Nanobody design against an Actinomycetaceae thioredoxin

Target thioredoxin: MATLEITTENLQDTIEKNDIVFLDFWADWCPPCRAFGPVFEAASREHPEMVFGKVDTESQPALAAAFKITSIPTLVAFRGGKQVFAQPGALNAQGLGRVIAEVAQ

Starting nanobody, numbered sequentially along the chain rather than by an antibody scheme: EVQLVESGGGLVQPGGSLRLSCTASGMIHLILDMGWYRQAPGNQRELAATIDFKGIIKYADSVKGRFTISRDKNTVYLQMNSLKPEDTAVYYCHLEVILSSDSVPDYWGQGTQVTVSS

Co-folded model of the target and the binder:
């Protein structure tokens, strides 16, 4: 499954209706975000049973504030409707793979 | 346009139980936080229990282990067990929401009386 654009209108339904959801908080002006984007997208195709959502912090300032995002990229994970992971910084494929395995555990 | 419907409450003996509910309706994009604050006579309104959109729950120390908050979509429930006279208060449902990309208001219910007395 390709990545999903997350907004204030669809976040709640997304985390409630799906067992595992990852969120990538990003912006166009952010070089590490552009490096992480392809890694995140590749993981979305490898895990069609999970949701990989992208939150554009420029167009979604209320969501960035609600999650208290202070640096980007930041990866957040929800399991069973509850936040179980939050970490700033770009991950490579191996690092993201470890996080995915831990959240799925 | 946002409306809160509260129910539950009443008079109960010490050791008894009550369940409060609060349902939010209207054009809400995201419920950020929802729960109850309480106010006893002569005191300031204080947190009793809240649950946020991340699933983080907060309880006042005085109710931990006796009160349980839960949420189902736009409705939040407060199960109050082992009630004490000190729990006597008006319980106000509180809601913080995102209505639009730039509007993050909060709302208060009308209040529900809980009286714990023999």
């Amino acid at each position: 499954m390709a990545t999903l654009e997350i907004t204030t209108e669809n976040l709640q339904d997304t985390i409630e209706k799906n067992d595992i959801v990852f969120l990538d908080f990003w912006a166009d002006w952010c070089p590490p975000c552009r490096a992480f984007g392809p890694v995140f997208e590749a993981a979305s195709r490898e895990h069609p049973e999970m949701v990989f959502g992208k939150v554009d912090t420029e167009s979604q300032p209320a969501l960035a504030a609600a999650f208290k995002i202070t640096s980007i990229p930041t990866l957040v994970a929800f399991r069973g409707g509850k936040q179980v992971f939050a970490q700033p910084g770009a991950l490579n494929a191996q690092g993201l793979g470890r996080v995915i395995a831990e959240v799925a555990q | 346009e946002v409306q809160l419907v509260e129910s539950g409450g009443g008079l109960v003996q010490p050791g008894g139980s009550l369940r409060l509910s609060c349902t939010a309706s209207g054009m809400i994009h995201l419920i950020l936080d929802m729960g109850w604050y309480r106010q006893a006579p002569g005191n300031q309104r204080e947190l009793a229990a809240t649950i946020d959109f991340k699933g983080i729950i907060k309880y006042a120390d005085s109710v931990k282990g006796r009160f349980t908050i839960s949420r189902d979509k736009n409705t939040v429930y407060l199960q109050m067990n082992s009630l004490k006279p000190e729990d006597t208060a008006v319980y106000y449902c509180h809601l913080e929401v995102i209505l639009s990309s730039d509007s993050v208001p909060d709302y208060w219910g009308q209040g529900t009386q809980v009286t714990v007395s023999s």

All structures and binding effects described here were predicted by computation, not measured in the laboratory.

1. L30F, in the nanobody's CDR1, reduced predicted binding. The original leucine lay against L11 and Q12 in a target helix, and the phenylalanine rested on the same residues. Elsewhere, the binder's F53 gained a contact with target F78. Both side chains are hydrophobic and reasonable partners for a leucine, so the larger, flatter ring may simply have fitted less well, though the contacts did not show why. The starting sequence remained the working design.

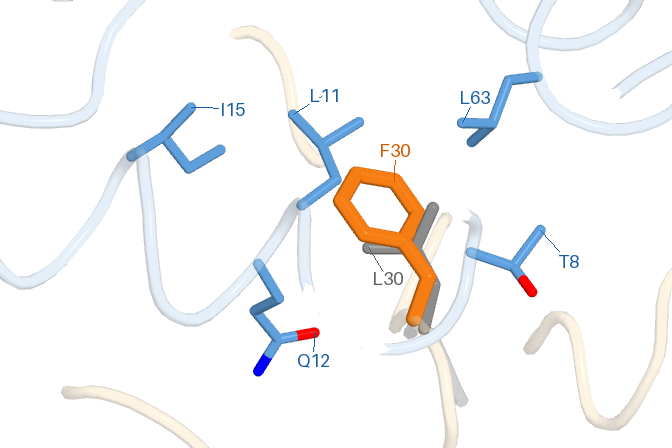
L30F is shown near target T8, L11, Q12, I15 and L63, with the old side chain in gray, the new one in orange and target residues in blue. These views use one predicted model apiece and draw its polar contacts as dashes; the text goes by what most predictions agree on, which may be fewer bonds.

2. H29N, also in CDR1, improved predicted binding. The histidine had hydrogen-bonded to target T8 and touched both T8 and E9, which lie in a loop just before the helix. Asparagine preserved all of this. Its compact amide can donate or accept a hydrogen bond and may have met the threonine more comfortably than the ring did, but no new contact accounted for the gain. This variant became the working design.

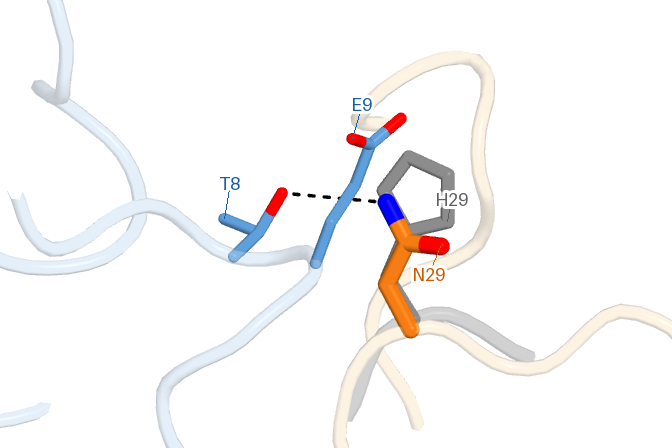
H29N is shown beside target T8 and E9.

3. L30F, combined with D52N and K54Q in CDR2, ranked lower than the working design. F30 again occupied the leucine's place on target L11 and Q12, and binder position 52 had no stable contact as either aspartate or asparagine. Q54 kept the lysine's backbone-to-backbone hydrogen bond with Q83, in a target strand, and added another hydrogen bond to that residue, but gave up the contact with target F67. The binder's F53 moved off target L11 and reached F78, while its N29 lost the hydrogen bond to T8. That last loss may have mattered, although no single substitution could be blamed. None was kept.

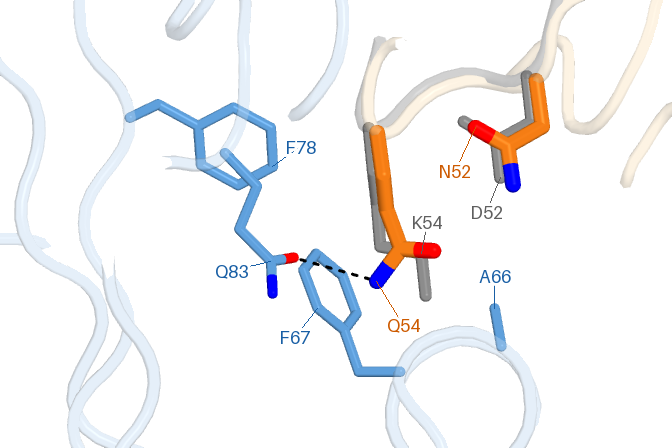
K54Q and D52N are shown with target A66, F67, F78 and Q83.

4. L30F alone, now in the presence of N29, reduced predicted binding sharply. The ring still met target L11 and Q12, and S101 in the binder's CDR3 picked up a contact with target P61. However, the hydrogen bond from binder N29 to target T8 disappeared, as did the contact between binder F53 and target L11. The bulkier residue apparently disturbed its neighbors in this background, and the peripheral contact with P61 did not compensate. The working design kept L30.

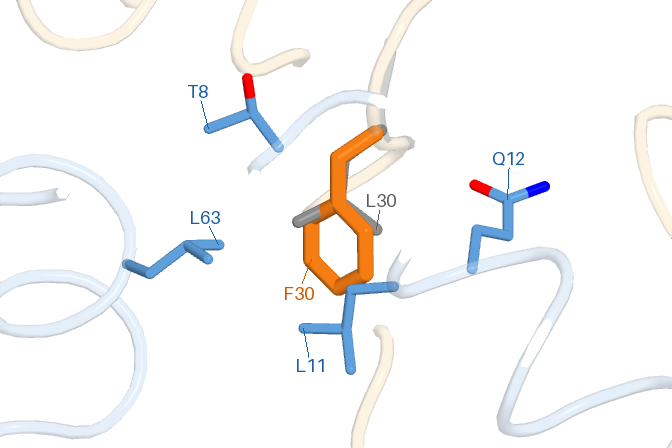
L30F is shown among target T8, L11, Q12 and L63.

5. L30F, together with K54Q and the CDR3 substitution S101D, improved predicted binding. F30 lay on target L11 and Q12, and Q54 again exchanged the lysine's contact with target F67 for an extra hydrogen bond to Q83. Binder position 101 had no lasting contact before or after. Nearby, the binder's I31 settled against target Q12, its D102 reached A62, and its F53 traded L11 for F78. This time N29 kept its hydrogen bond to target T8. Since L30F alone had ranked much lower, the gain seemed to depend on one or both of the accompanying substitutions. The comparison with variant 3 suggested that having S101D in place of D52N mattered, without separating the two. All three substitutions entered the working design.

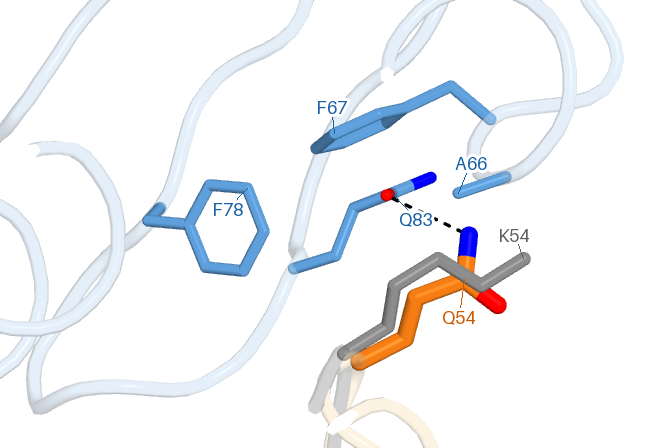
K54Q is shown with target A66, F67, F78 and Q83.

6. F53V, in CDR2, ranked far lower, and no reliable binding pose was predicted. The phenylalanine had covered a hydrophobic patch formed by target A66 and F67, in a helix, and F78, in a strand. Valine is also nonpolar, but it is short and branches close to the backbone, so it probably could not span the patch or offer a broad face to the target's aromatic rings. The working design retained F53.

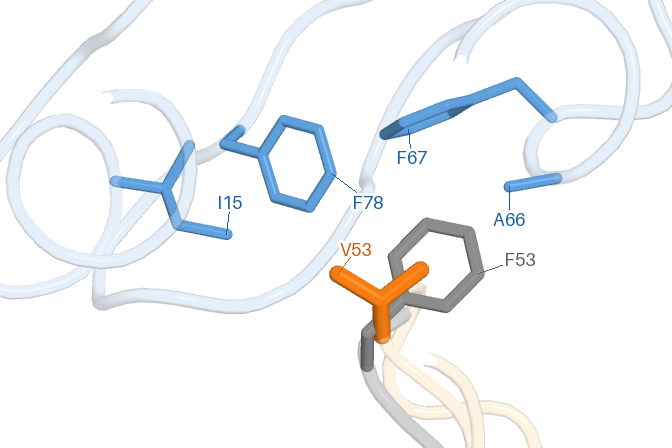
F53V is shown near target I15, A66, F67 and F78.

7. G55F, further along CDR2, reduced predicted binding. The glycine had only grazed target K82, whereas the phenylalanine lay against both G81 and K82. This added contact was with a loop glycine and a charged residue, which offer a ring little hydrophobic shelter. Replacing glycine may also have restricted the backbone next to binder F53 and Q54. The substitution was dropped.

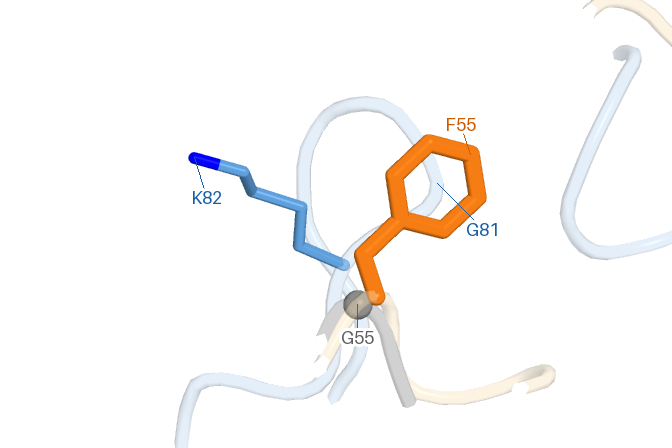
G55F is shown beside target G81 and K82.

8. N29D, I31L and F53V together ranked far lower, leaving the complex without a dependable pose. In the working design, N29 had hydrogen-bonded to target T8, I31 had held target Q12 through its backbone and lain against it, and F53 had covered the hydrophobic patch. Aspartate would bring a negative charge close to target E9, and leucine would move the branch point of the side chain at position 31. F53V had been enough to lose the pose by itself, however, so this variant said little about the other two substitutions. All were discarded.

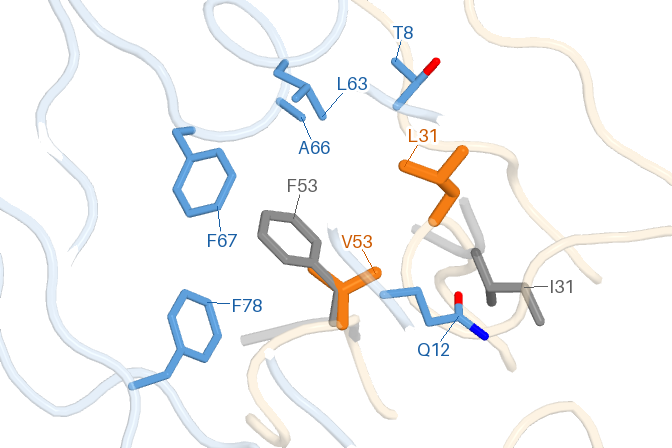
F53V and I31L are laid onto the earlier design's pose, with target T8, Q12, L63, A66, F67 and F78.

9. F30K, I31V and F53L in combination reduced predicted binding severely, and again no pose could be assigned with confidence. The replaced residues had been the binder's hydrophobic contacts with target L11 and Q12 and with the A66, F67 and F78 patch. Lysine would place a charge by L11, valine would shorten the side chain against Q12, and leucine would remove the ring from the patch. Each was a plausible liability, but their effects could not be told apart. The working design stayed as it was.

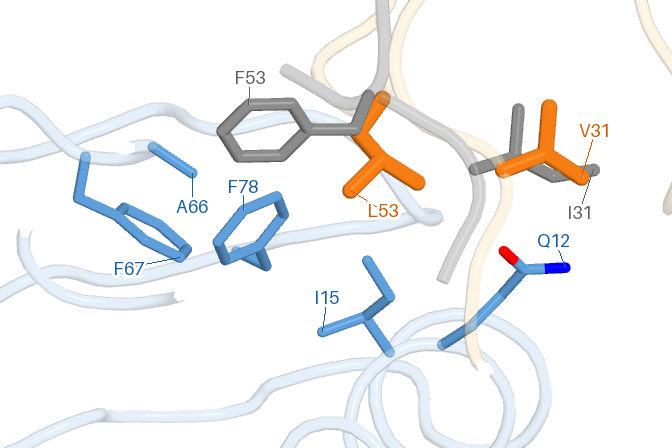
F53L and I31V are laid onto the earlier design's pose, with target Q12, I15, A66, F67 and F78.

10. N29Y ranked well below the working design. Tyrosine still touched target T8 and E9 but did not reproduce the asparagine's hydrogen bond to T8, probably because its hydroxyl sits much farther from the backbone. The binder's D102 also left target A62, while framework residue K73 came against target E16, hinting that the nanobody had shifted to accommodate the ring. N29 was retained.

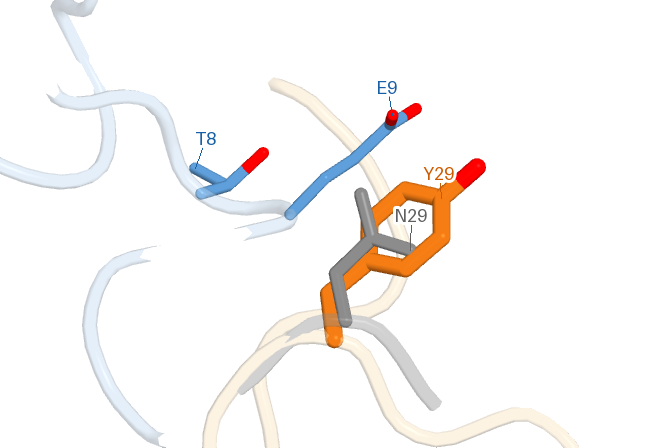
N29Y is shown next to target T8 and E9.

11. Q54R left predicted binding essentially unchanged. Arginine kept the backbone-to-backbone hydrogen bond with target Q83 and still lay against that residue, but lacked the glutamine's additional hydrogen bond. That extra bond therefore appeared dispensable. Lysine, glutamine and arginine had all supported the same backbone pairing, which suggested that the position of the main chain mattered more here than the tip of the side chain. Q54 stayed in the working design.

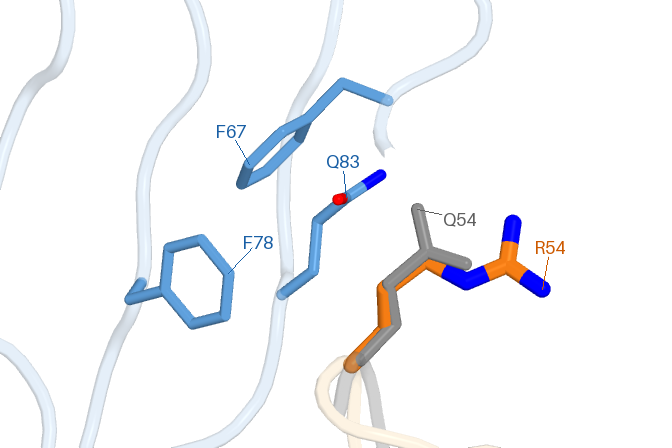
Q54R is shown with target F67, F78 and Q83.

12. N29R caused a large drop in predicted binding. Arginine remained in contact with target T8 and E9 and formed a salt bridge with E9, but the hydrogen bond to T8 was lost. An exposed salt bridge often contributes little, because water competes for both charges and a long side chain must give up mobility to form it. As with tyrosine, the result suggested that short-range bonding to T8 was worth more than a longer reach. The variant was set aside.

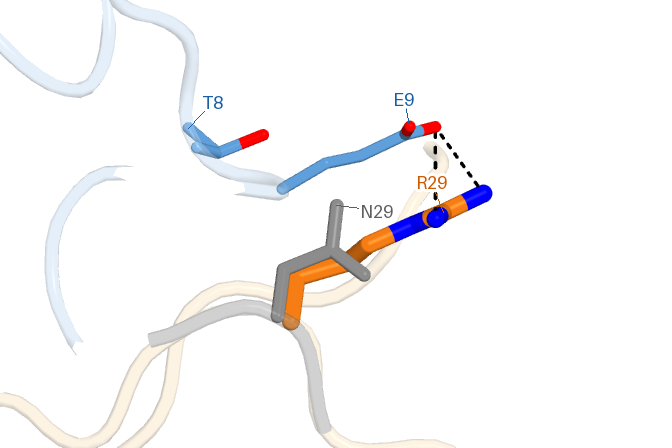
N29R is shown alongside target T8 and E9.

13. F53Y ranked much lower than the working design. Tyrosine hydrogen-bonded to the backbone of target A66 and stayed against F67, but no longer made the phenylalanine's nonpolar contacts with A66 and F78. Binder K73 also came into contact with target E16. The added hydroxyl needs a polar partner, and finding one may have drawn the ring out of its seat. Taken with F53V, this pointed to a site that required both a large side chain and a nonpolar tip. F53 was kept.

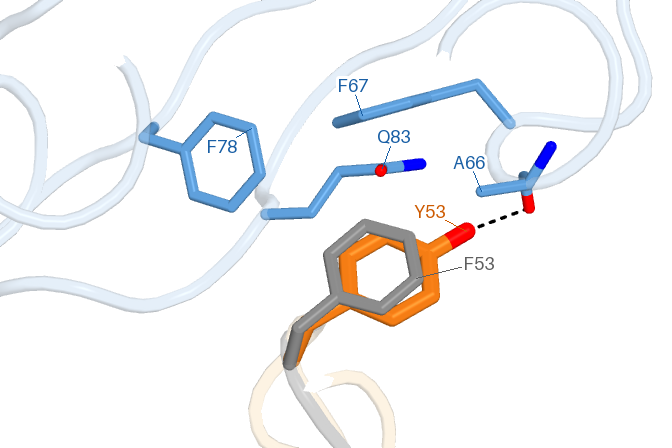
F53Y is shown with target A66, F67, F78 and Q83.

14. N29S reduced predicted binding, though by less than tyrosine or arginine had. Serine still touched target T8, but it hydrogen-bonded to E9 instead and no longer packed against that glutamate. A small polar residue was thus not sufficient, and the identity of its hydrogen-bond partner seemed to matter. The milder penalty may have reflected the lack of extra bulk. The working design continued with N29.

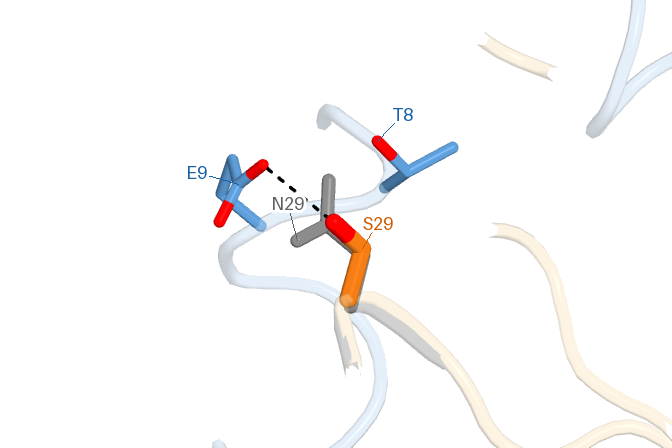
N29S is shown near target T8 and E9.

15. V104T, in CDR3, improved predicted binding. Neither valine nor threonine made a persistent contact with the target, so the interface contacts offered no explanation. Threonine has nearly the same shape as valine, with a hydroxyl in place of a methyl group, and it may have suited a solvent-facing position or influenced the conformation of the loop. The substitution was carried into the working design.

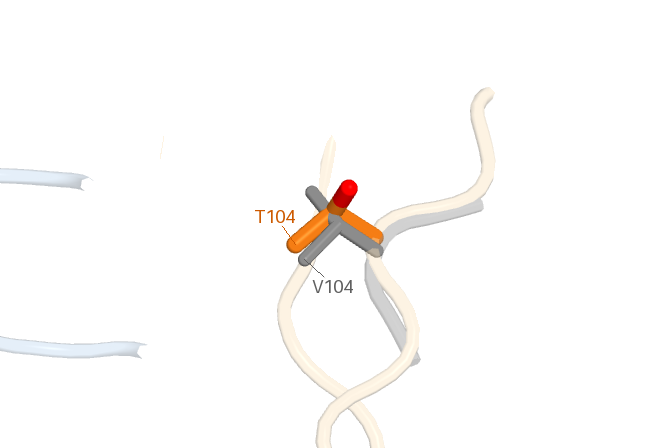
V104T is shown alone, with no target residue close enough to be drawn.

16. N29H, which restored the starting residue, ranked about level with the working design. Asparagine by now contacted only target T8; histidine made the same hydrogen bond to T8 and touched E9 as well. The advantage of asparagine in variant 2 thus did not recur in this background. The two residues shared the bond to T8 that tyrosine, arginine and serine had all lacked, strengthening the inference that this bond was the position's main contribution. N29 remained in place.

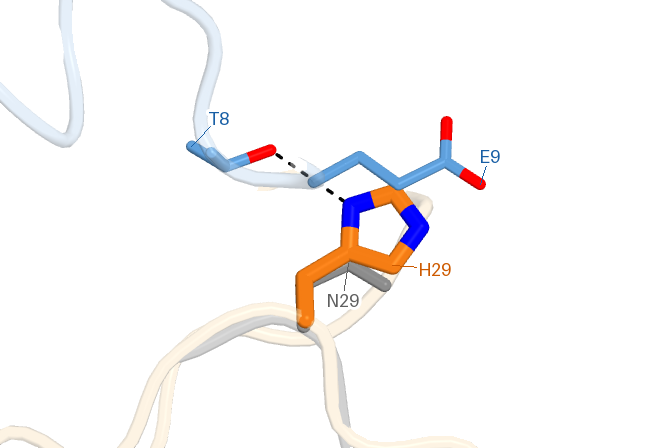
N29H is shown with target T8 and E9.

17. F30W, G55I and D102E, one substitution in each CDR, greatly reduced predicted binding and yielded no trustworthy pose. Beforehand, F30 had rested on target L11 and Q12, G55 had skimmed K82, and D102 had touched A62. Tryptophan may have crowded the helix, isoleucine may have strained CDR2 where phenylalanine had already been unfavorable, and glutamate would have lengthened the side chain facing A62. None of these was tested alone, so the cause stayed open. The working design was unaltered.

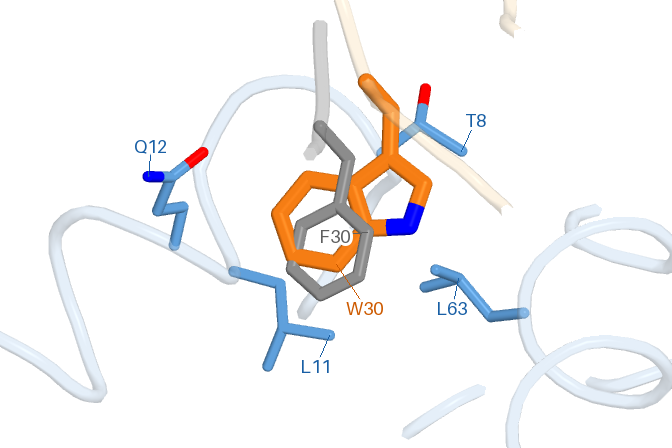
F30W is shown near target T8, L11, Q12 and L63.

18. I31P ranked far lower, with no convincing pose for the complex. Isoleucine had lain against target Q12 and hydrogen-bonded to it through the binder's backbone. Proline has no backbone NH and restricts the main chain, so it could have disrupted both that bond and the shape of CDR1, including the placement of N29 and F30. It was not adopted.

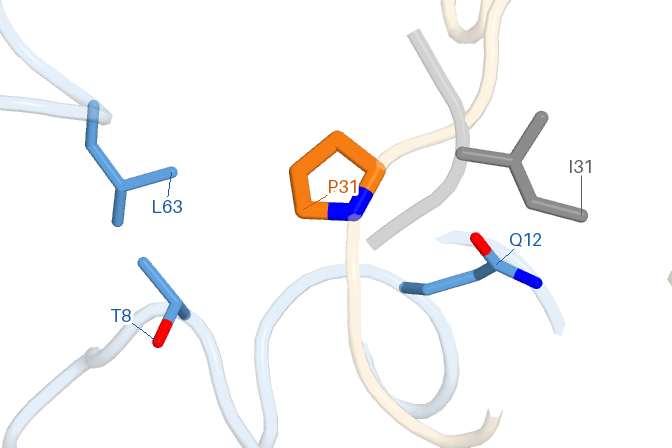
I31P is laid onto the earlier design's pose, with target T8, Q12 and L63.

19. I31H also reduced predicted binding heavily and left the pose uncertain. Unlike proline, histidine could in principle have made the isoleucine's backbone hydrogen bond to target Q12, so an ordinary backbone was evidently not enough. The branched, nonpolar side chain probably helped to seat CDR1 against the target in a way that a flat, polar ring could not. The working design kept I31.

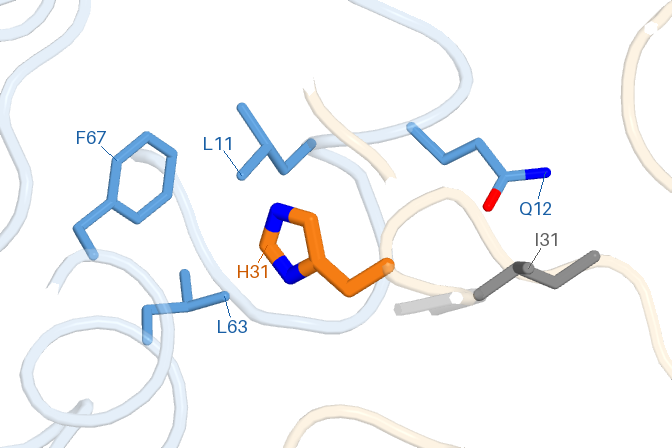
I31H is laid onto the earlier design's pose, with target L11, Q12, L63 and F67.

The best design overall was variant 15, which carried H29N, L30F, K54Q, S101D and V104T. It ranked far higher than the starting nanobody, and its interface was predicted with confidence.

Final nanobody: EVQLVESGGGLVQPGGSLRLSCTASGMINFILDMGWYRQAPGNQRELAATIDFQGIIKYADSVKGRFTISRDKNTVYLQMNSLKPEDTAVYYCHLEVILSDDSTPDYWGQGTQVTVSS

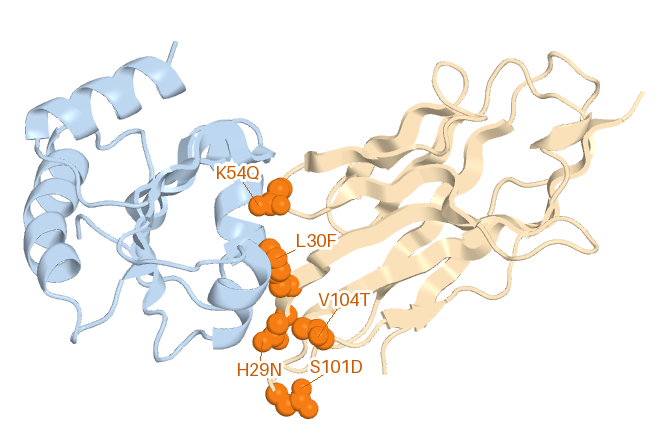
The final complex is shown with the target in pale blue, the binder in pale orange and the side chains that differ from the start as orange spheres.

Taken together, the predictions favored a binder that covered the target's hydrophobic patch at A66, F67 and F78 while making well-placed hydrogen bonds to T8, Q12 and Q83. Phenylalanine at binder position 53 suited the patch, where a shorter side chain or an added hydroxyl was costly. In CDR1, the preference was for asparagine or histidine at 29 to bond with target T8, and for isoleucine at 31 against target Q12. A hydrophobic residue at 30 lay on target L11 and Q12, though phenylalanine was favored there only in company with K54Q and S101D. Position 54 accepted glutamine or arginine, both retaining the backbone pairing with target Q83, and glycine was preferred at 55.

The rest of the modelled interface came from the framework, where R71 formed a salt bridge with target E16 and joined N74 in hydrogen-bonding to Q12, and from CDR3, where I98 lay on target T8 and A62 and D102 touched A62. Their individual importance was not tested. Threonine at binder position 104 was favored without a direct contact. The predictions argued against proline or histidine at 31, a bulky ring at 55, and any residue at 29 that gave up the bond to target T8, even in exchange for a new interaction with E9.